# Substitutions in a minibinder against L-dopachrome isomerase

The starting design is an 87-residue minibinder that rests against L-dopachrome isomerase from Agaricomycetidae, mainly through its fourth helix. All structures and binding effects described here are computed, not measured.

Target sequence: MPLITLSTNVQLGVVETKSFVLDFSKFCSETIGKPEAEFSVDFTYNPYLTFGGTFEPAIRLNVISLWNTNPSNAEKWSRAFFKFFEAKLGVPINRGHMAFTDPGDAYIGYNGTTVAALVTAK

Starting binder: NPEDDKPMTEANLQELLALLKEQMKGFDPEQAEEILEMVREVFKDGKYKVLNRLLRALREGDENGIKSGIFELHVAYDEVMAARAAQ

The predicted pose of the binder on its target:
């Protein structure tokens, strides 16, 4: 059940943005190893995003993923995501931060309830 | 795992239902029956990938894989219902 939030100060055209987000959604599914149907991807172009106090190309990524977020996966995912953003957006691998979080299934909502309520005893 | 795309046999379906019922012993009986019915409906629609993944997690005792598989079952069921409504 991944929730993905990406912001960048790199501007794309309208068509290019939709294509990028759809490509990124598939890449997220492949990288994290879950079906794409479980993902939401929230992309924001923010010309006011800074990194290190400058407006040079940068990203911010937040990944919430239940049950498979651990130090080993976070390192693998970080490497893959930075490579993807460098290739697709031209953002150097040292110009962004990524957070990888498993908040616990009791603290993710879906279908009018929590994920815990759907997958464990009431 | 490419094995997850294989058609699920009736025997594997019955094994899945039995293992899942045991897993859900602490669940509210109505909730447990709803989940079992989701398995049957997803199976009828030929969506074997989620079912094979869940069966493997149950066979292996993979606690996180079981939780993930039950969640994926809910998503697959909703997709089946949405597709039927759209005809």

On helix 4, binder Asn64, Lys67 and Ser68 gather around target Trp67, while binder Ile70, Phe71 and His74 meet the target helix bearing Val115, Leu118 and Val119. Binder Glu72 lies by target Pro35 and Glu38, and binder Val75 by target Tyr110. Elsewhere, binder Phe27 and Gln31 reach the target's C-terminal stretch, and binder Arg53 touches target Pro35.

## F27W

Q: Say we engineer F27W into the binder. Is the prediction a gain, a loss or no real change in binding?

A: A gain. Like phenylalanine, tryptophan at this loop position lies against target Val119, Thr120 and Ala121, and its larger ring system may cover them more fully. This mutant becomes the current lead.

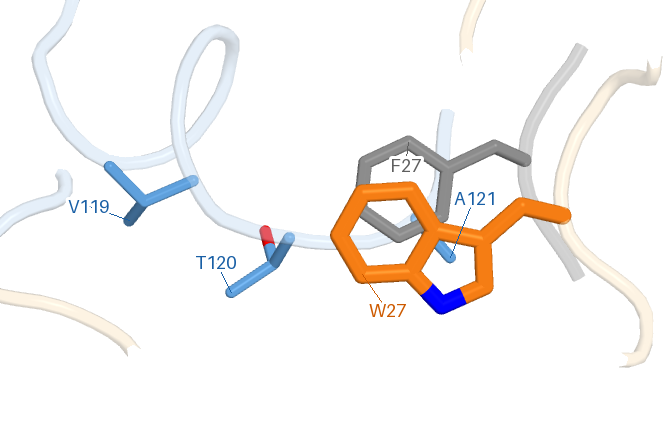
F27W, with the old side chain in gray, the new one in orange, and target Val119, Thr120 and Ala121 in blue. In every panel, a dashed line is a polar contact in that particular model; the text counts only contacts that most of the models share.

## N64Y

Q: Could N64Y boost the binder's affinity for the target?

A: No, it is predicted to reduce binding. On helix 4, Asn64 touches target Trp67 and hydrogen-bonds to its backbone. Tyrosine stays in contact but loses the bond, and binder Arg53 and Glu72 lose interactions too. The short amide probably fits this backbone better, and Asn64 stays.

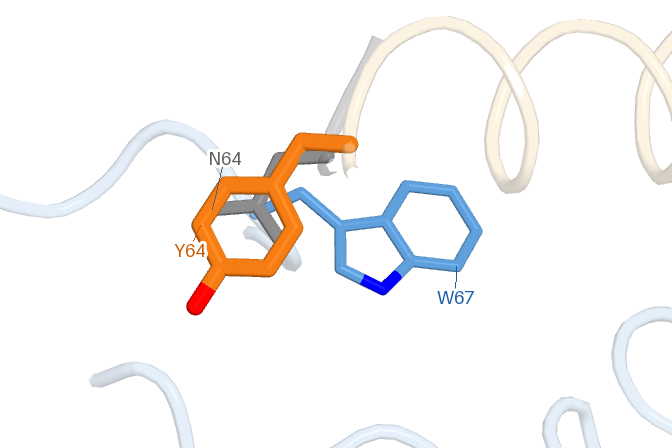
N64Y beside target Trp67.

## I70A

Q: Is I70A harmful or helpful to the complex?

A: Very harmful, by prediction. Ile70 on helix 4 makes a hydrophobic contact with target Val119, which alanine is probably too short to maintain. The mutant cannot be placed reliably on the target, so that explanation remains an inference.

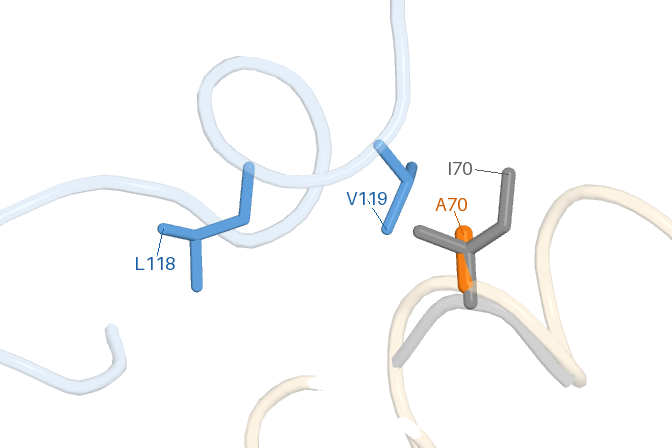
I70A with target Leu118 and Val119.

## F71Y

Q: Does F71Y make the binder stick better to the target?

A: No, predicted binding stays roughly where it was. From helix 4, either ring touches target Met1, Glu38, Trp67, Tyr110 and Val115. Tyrosine gives up target Val119, and binder Arg53 loses a hydrogen bond to the backbone of target Gly33, but the added hydroxyl seems tolerated. The current lead keeps Phe71.

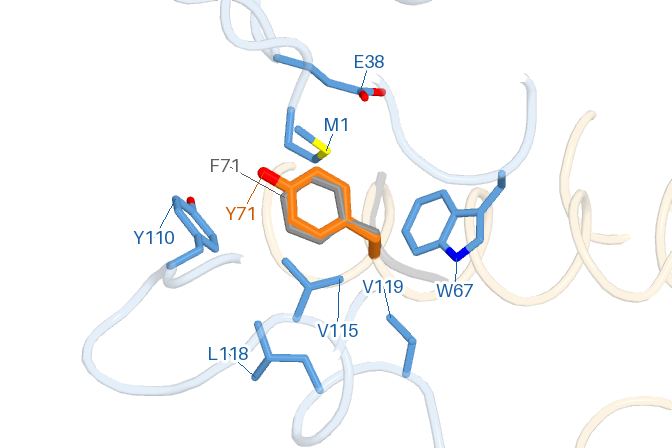
F71Y among target Met1, Glu38, Trp67, Tyr110, Val115 and Val119.

## W27T

Q: What happens to binding when the binder carries W27T?

A: Predicted binding deteriorates. Trp27 spans target Val119, Thr120 and Ala121, whereas threonine only grazes Thr120. A small polar side chain apparently cannot cover this surface from the loop.

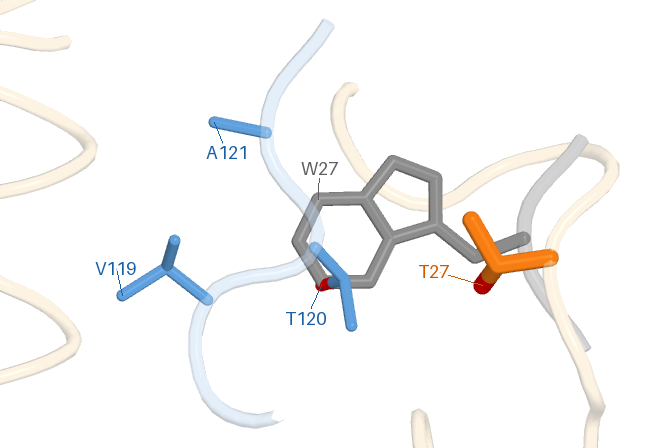
W27T with target Val119, Thr120 and Ala121.

## I70F

Q: Does I70F reduce the binder's affinity for the target?

A: Yes, it reduces the computed affinity. Phenylalanine still meets target Val119, so the contacts alone do not explain the loss. Taken with I70A, it suggests that size and shape matter here as well as hydrophobicity.

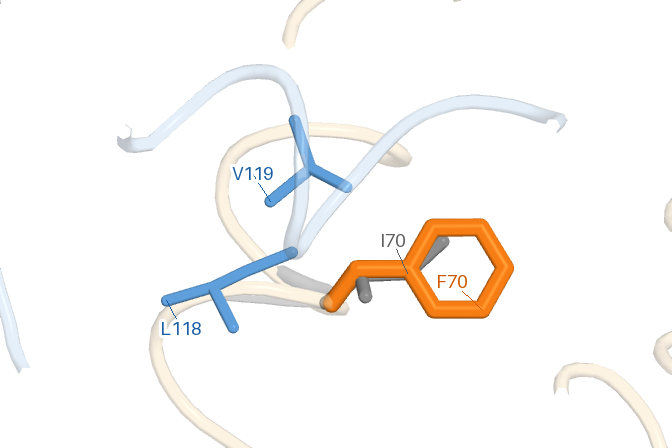
I70F with target Leu118 and Val119.

## K67T

Q: Suppose we put K67T into the binder. Gain, loss or no real change?

A: A large predicted loss. Binder Lys67, on helix 4, lies along target Trp67, Val119 and Thr120 and forms a salt bridge with target Asp105. Threonine has neither the reach nor the charge, which may be why no dependable bound arrangement emerges.

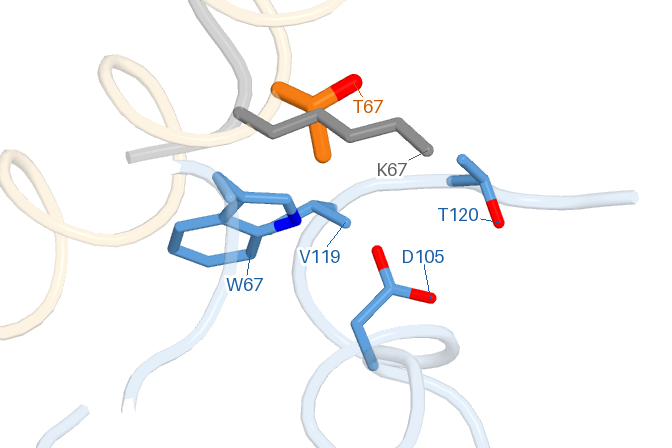
K67T with target Trp67, Asp105, Val119 and Thr120.

## W27R

Q: Could W27R strengthen the binder's hold on the target?

A: No, it is expected to weaken it. Arginine keeps the contact with target Thr120 but loses the nonpolar Val119 and Ala121. Length alone seems a poor replacement for a broad aromatic face, and Trp27 stays.

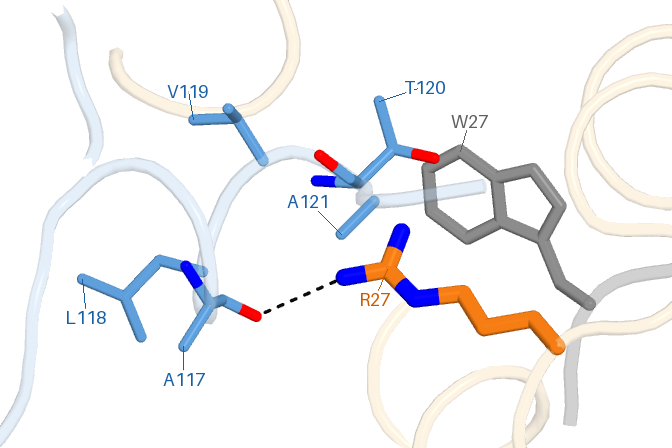
W27R beside the target stretch from Ala117 to Ala121.

## K47Q

Q: Does K47Q help or harm the complex?

A: Neither; the prediction is roughly neutral. This binder loop position has no lasting contact with the target as either lysine or glutamine. The bond from binder Arg53 to target Gly33 disappears, apparently at little cost. The substitution is not carried forward.

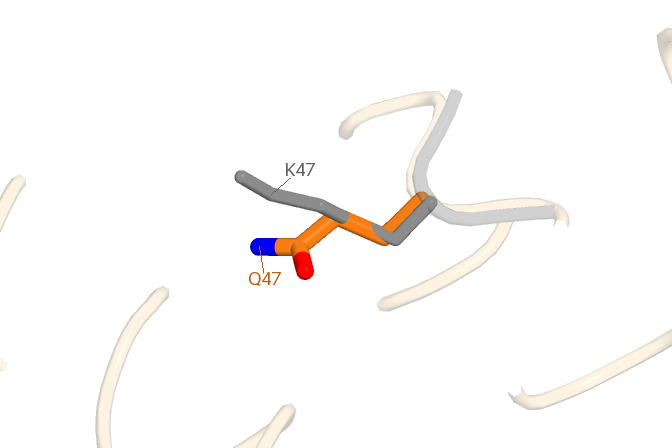
K47Q, with no target residue near enough to be drawn.

## F71H

Q: Does the binder stick better with F71H?

A: No, predicted binding is far worse. Phe71 sits among largely hydrophobic target residues, including Met1, Trp67, Tyr110, Val115 and Val119. The mutant yields no trustworthy placement to inspect, but since tyrosine is tolerated, histidine's smaller, more polar ring is the likely problem.

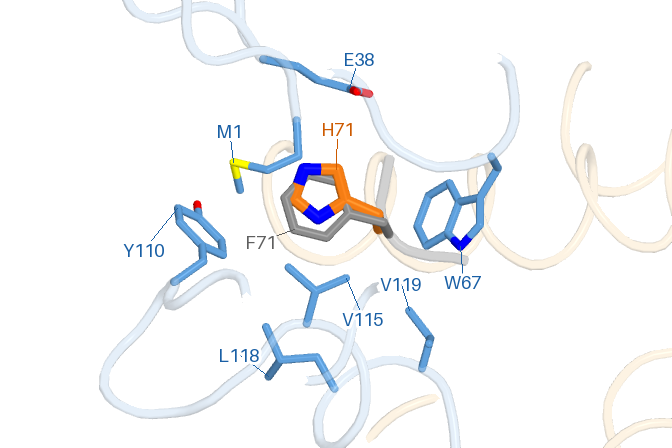
F71H among target Met1, Glu38, Trp67, Tyr110, Val115 and Val119.

## D28P

Q: How does binding respond when the binder carries D28P?

A: Predicted binding improves. Asp28 has no persistent partner on the target, whereas proline rests against target Ala121. Proline also restricts the backbone and may steady the loop that holds binder Trp27. Although binder Glu72 loses its packing against target Glu38, this mutant becomes the current lead, carrying F27W and D28P.

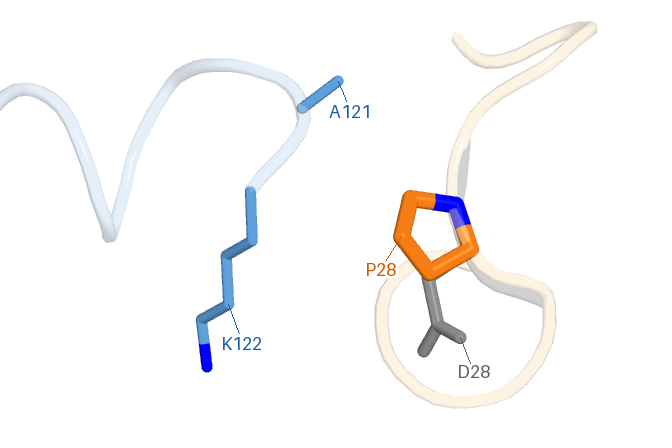
D28P with target Ala121 and Lys122.

## E72S

Q: Does E72S lower the binder's affinity for the target?

A: No, it raises the predicted affinity. Glu72 on helix 4 touches target Pro35 but puts a negative charge near target Glu38. Serine gives up Pro35 and hydrogen-bonds to Glu38, plausibly turning a repulsion into an attraction. Binder Val75 now also reaches Glu38, while binder Phe71 loses a contact with target Leu118. E72S joins F27W and D28P in the current lead.

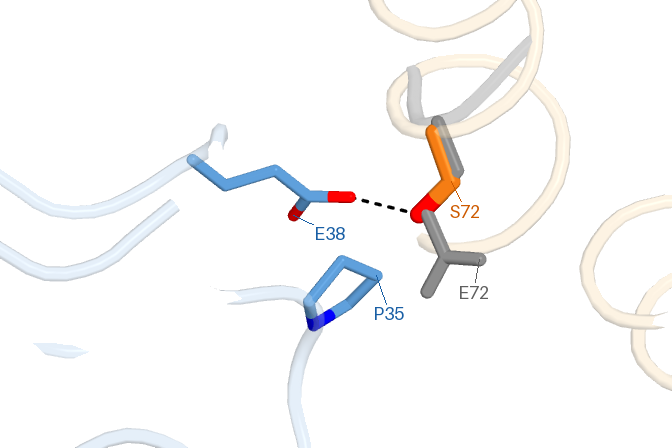
E72S with target Pro35 and Glu38.

## K67I

Q: Say we build K67I into the binder. Is that a gain, a loss or no real change?

A: A large loss in modelled binding. Isoleucine preserves the contacts with target Trp67 and Val119, but loses target Thr120 and the salt bridge to Asp105. Together with K67T, this suggests that the site needs lysine's reach and positive charge, although neither mutant separates the two.

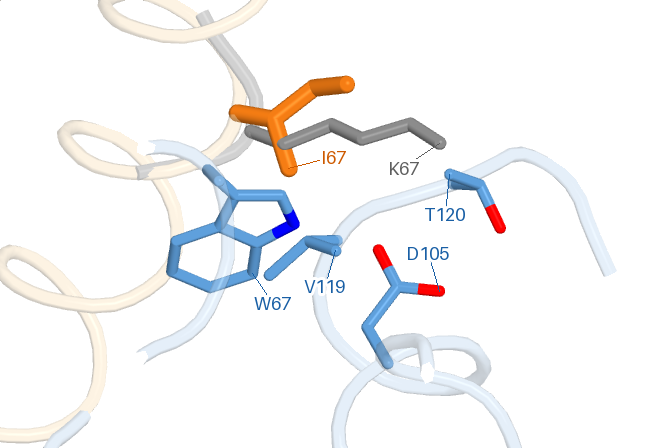
K67I with target Trp67, Asp105, Val119 and Thr120.

## F71Y alongside Pro28 and Ser72

Q: Could F71Y boost affinity now that its binder neighbor is Ser72?

A: No, binding is predicted to stay level. Tyrosine again keeps the ring's contacts except for target Val119. The hydroxyl offers no evident advantage in this setting either, and Phe71 remains.

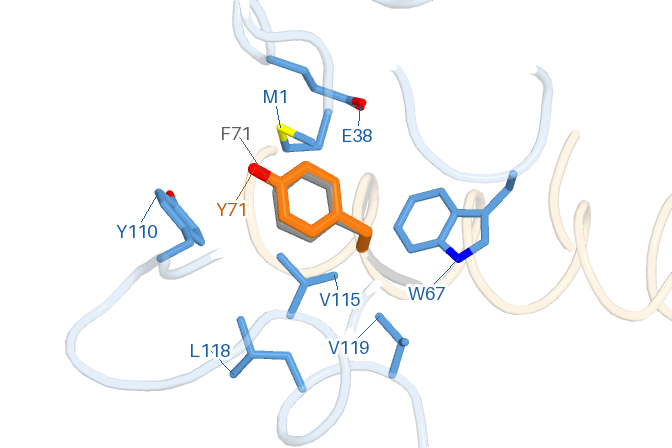
F71Y with target Met1, Glu38, Trp67, Tyr110, Val115 and Val119.

## Q31L

Q: Is Q31L helpful or harmful to the complex?

A: Harmful, according to the prediction. From helix 2, Gln31 hydrogen-bonds to the backbone of target Ala117, Thr120 and Lys122. Leucine's side chain cannot make such bonds and only brushes target Ala117, Leu118 and Thr120. A new bond from binder His74 to the backbone of Leu118 apparently does not compensate.

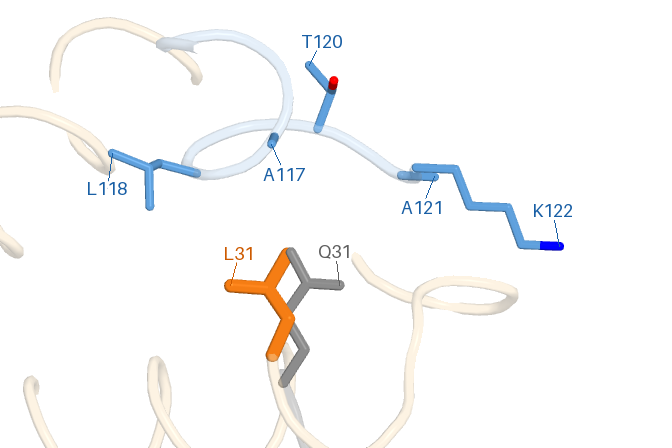
Q31L with target Ala117, Leu118, Thr120, Ala121 and Lys122.

## Q31F

Q: Does Q31F make the binder hold the target more tightly?

A: No, it makes computed binding worse. Phenylalanine settles against target Leu118, and binder His74 again bonds to that residue's backbone. However, glutamine's hydrogen bonds are gone, and binder Lys67 loses touch with target Thr120. Both hydrophobic replacements suggest that this stretch of backbone prefers a polar partner.

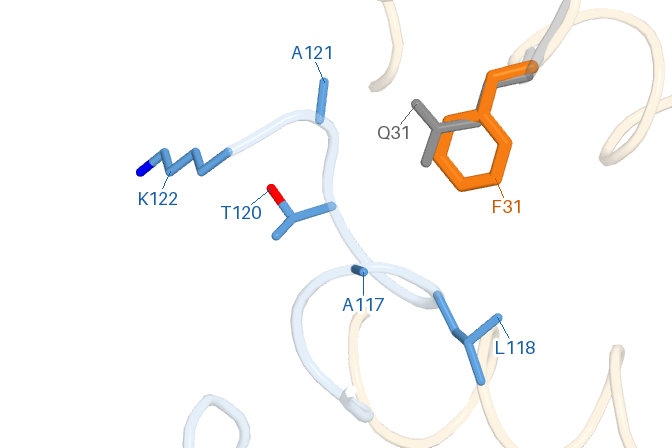
Q31F with target Ala117, Leu118, Thr120, Ala121 and Lys122.

## G46K

Q: What happens to binding with G46K in the binder?

A: It is expected to stay level. Neither glycine nor lysine at this loop position engages the target consistently, so the added charge seems to have no partner. The current lead keeps Gly46.

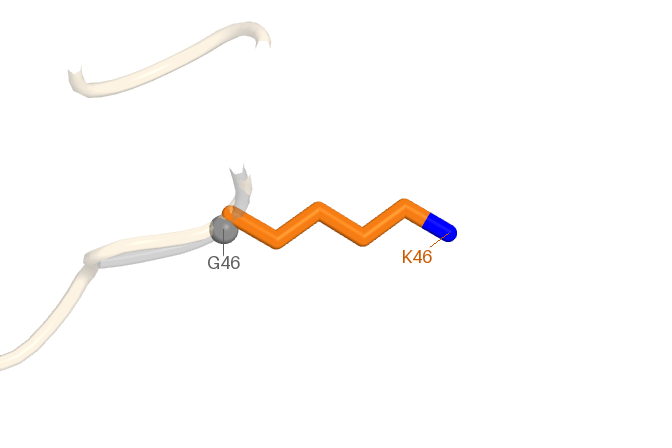
G46K, with no target residue close enough to show.

## I70E

Q: Does I70E reduce affinity for the target?

A: Yes, predicted affinity falls sharply. Glutamate keeps the contact with target Val119 and even adds hydrogen bonds to the side chain and backbone of target Thr120. Meanwhile, binder Gln31 loses its bonds to target Ala117 and Thr120, and binder Trp27 loses target Ala121. These losses, along with the cost of stripping water from a charge at a hydrophobic site, probably outweigh the new bonds.

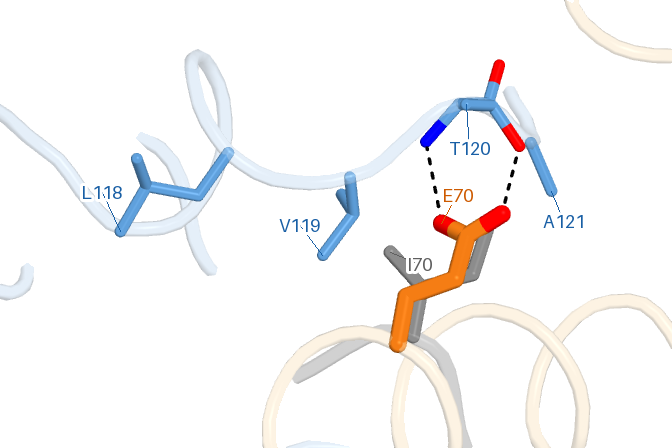
I70E with target Leu118, Val119, Thr120 and Ala121.

## F27W, D28P and E72S together

The best design of the series carries F27W, D28P and E72S. Its predicted binding is far better than that of the starting design, and its interface is modelled with confidence.

Final binder: NPEDDKPMTEANLQELLALLKEQMKGWPPEQAEEILEMVREVFKDGKYKVLNRLLRALREGDENGIKSGIFSLHVAYDEVMAARAAQ

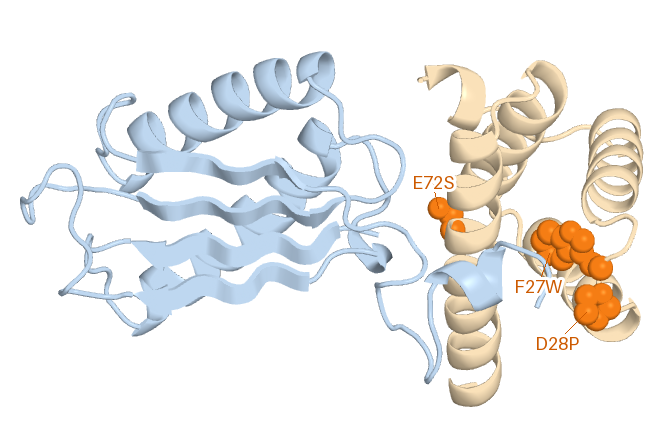
The whole final complex, with the target in pale blue, the binder in pale orange, and the side chains from F27W, D28P and E72S as orange spheres.

## What this target wants from a binder

The predictions favor an interface built on binder Lys67, Ile70 and Phe71, where substitutions cause the largest losses. Position 67 calls for a long, positive side chain that reaches target Asp105, and position 70 for a branched aliphatic one against target Val119. Position 71 accepts phenylalanine or tyrosine in the patch around target Trp67 and Tyr110.

Around this core, they favor a large aromatic at binder position 27 and proline at 28 against the target's C-terminal tail. They also favor amides at binder positions 31 and 64 to bond with the target backbone, and a small, neutral hydrogen-bond donor at 72 facing target Glu38.

The predictions argue against shrinking, enlarging or charging binder Ile70, shortening and neutralizing Lys67, placing histidine at 71, or giving up the aromatic ring at 27. They likewise disfavor trading the backbone-binding amides for bulky hydrophobic groups, or keeping an acid at 72. The substitutions tried at binder loop positions 46 and 47 make little predicted difference.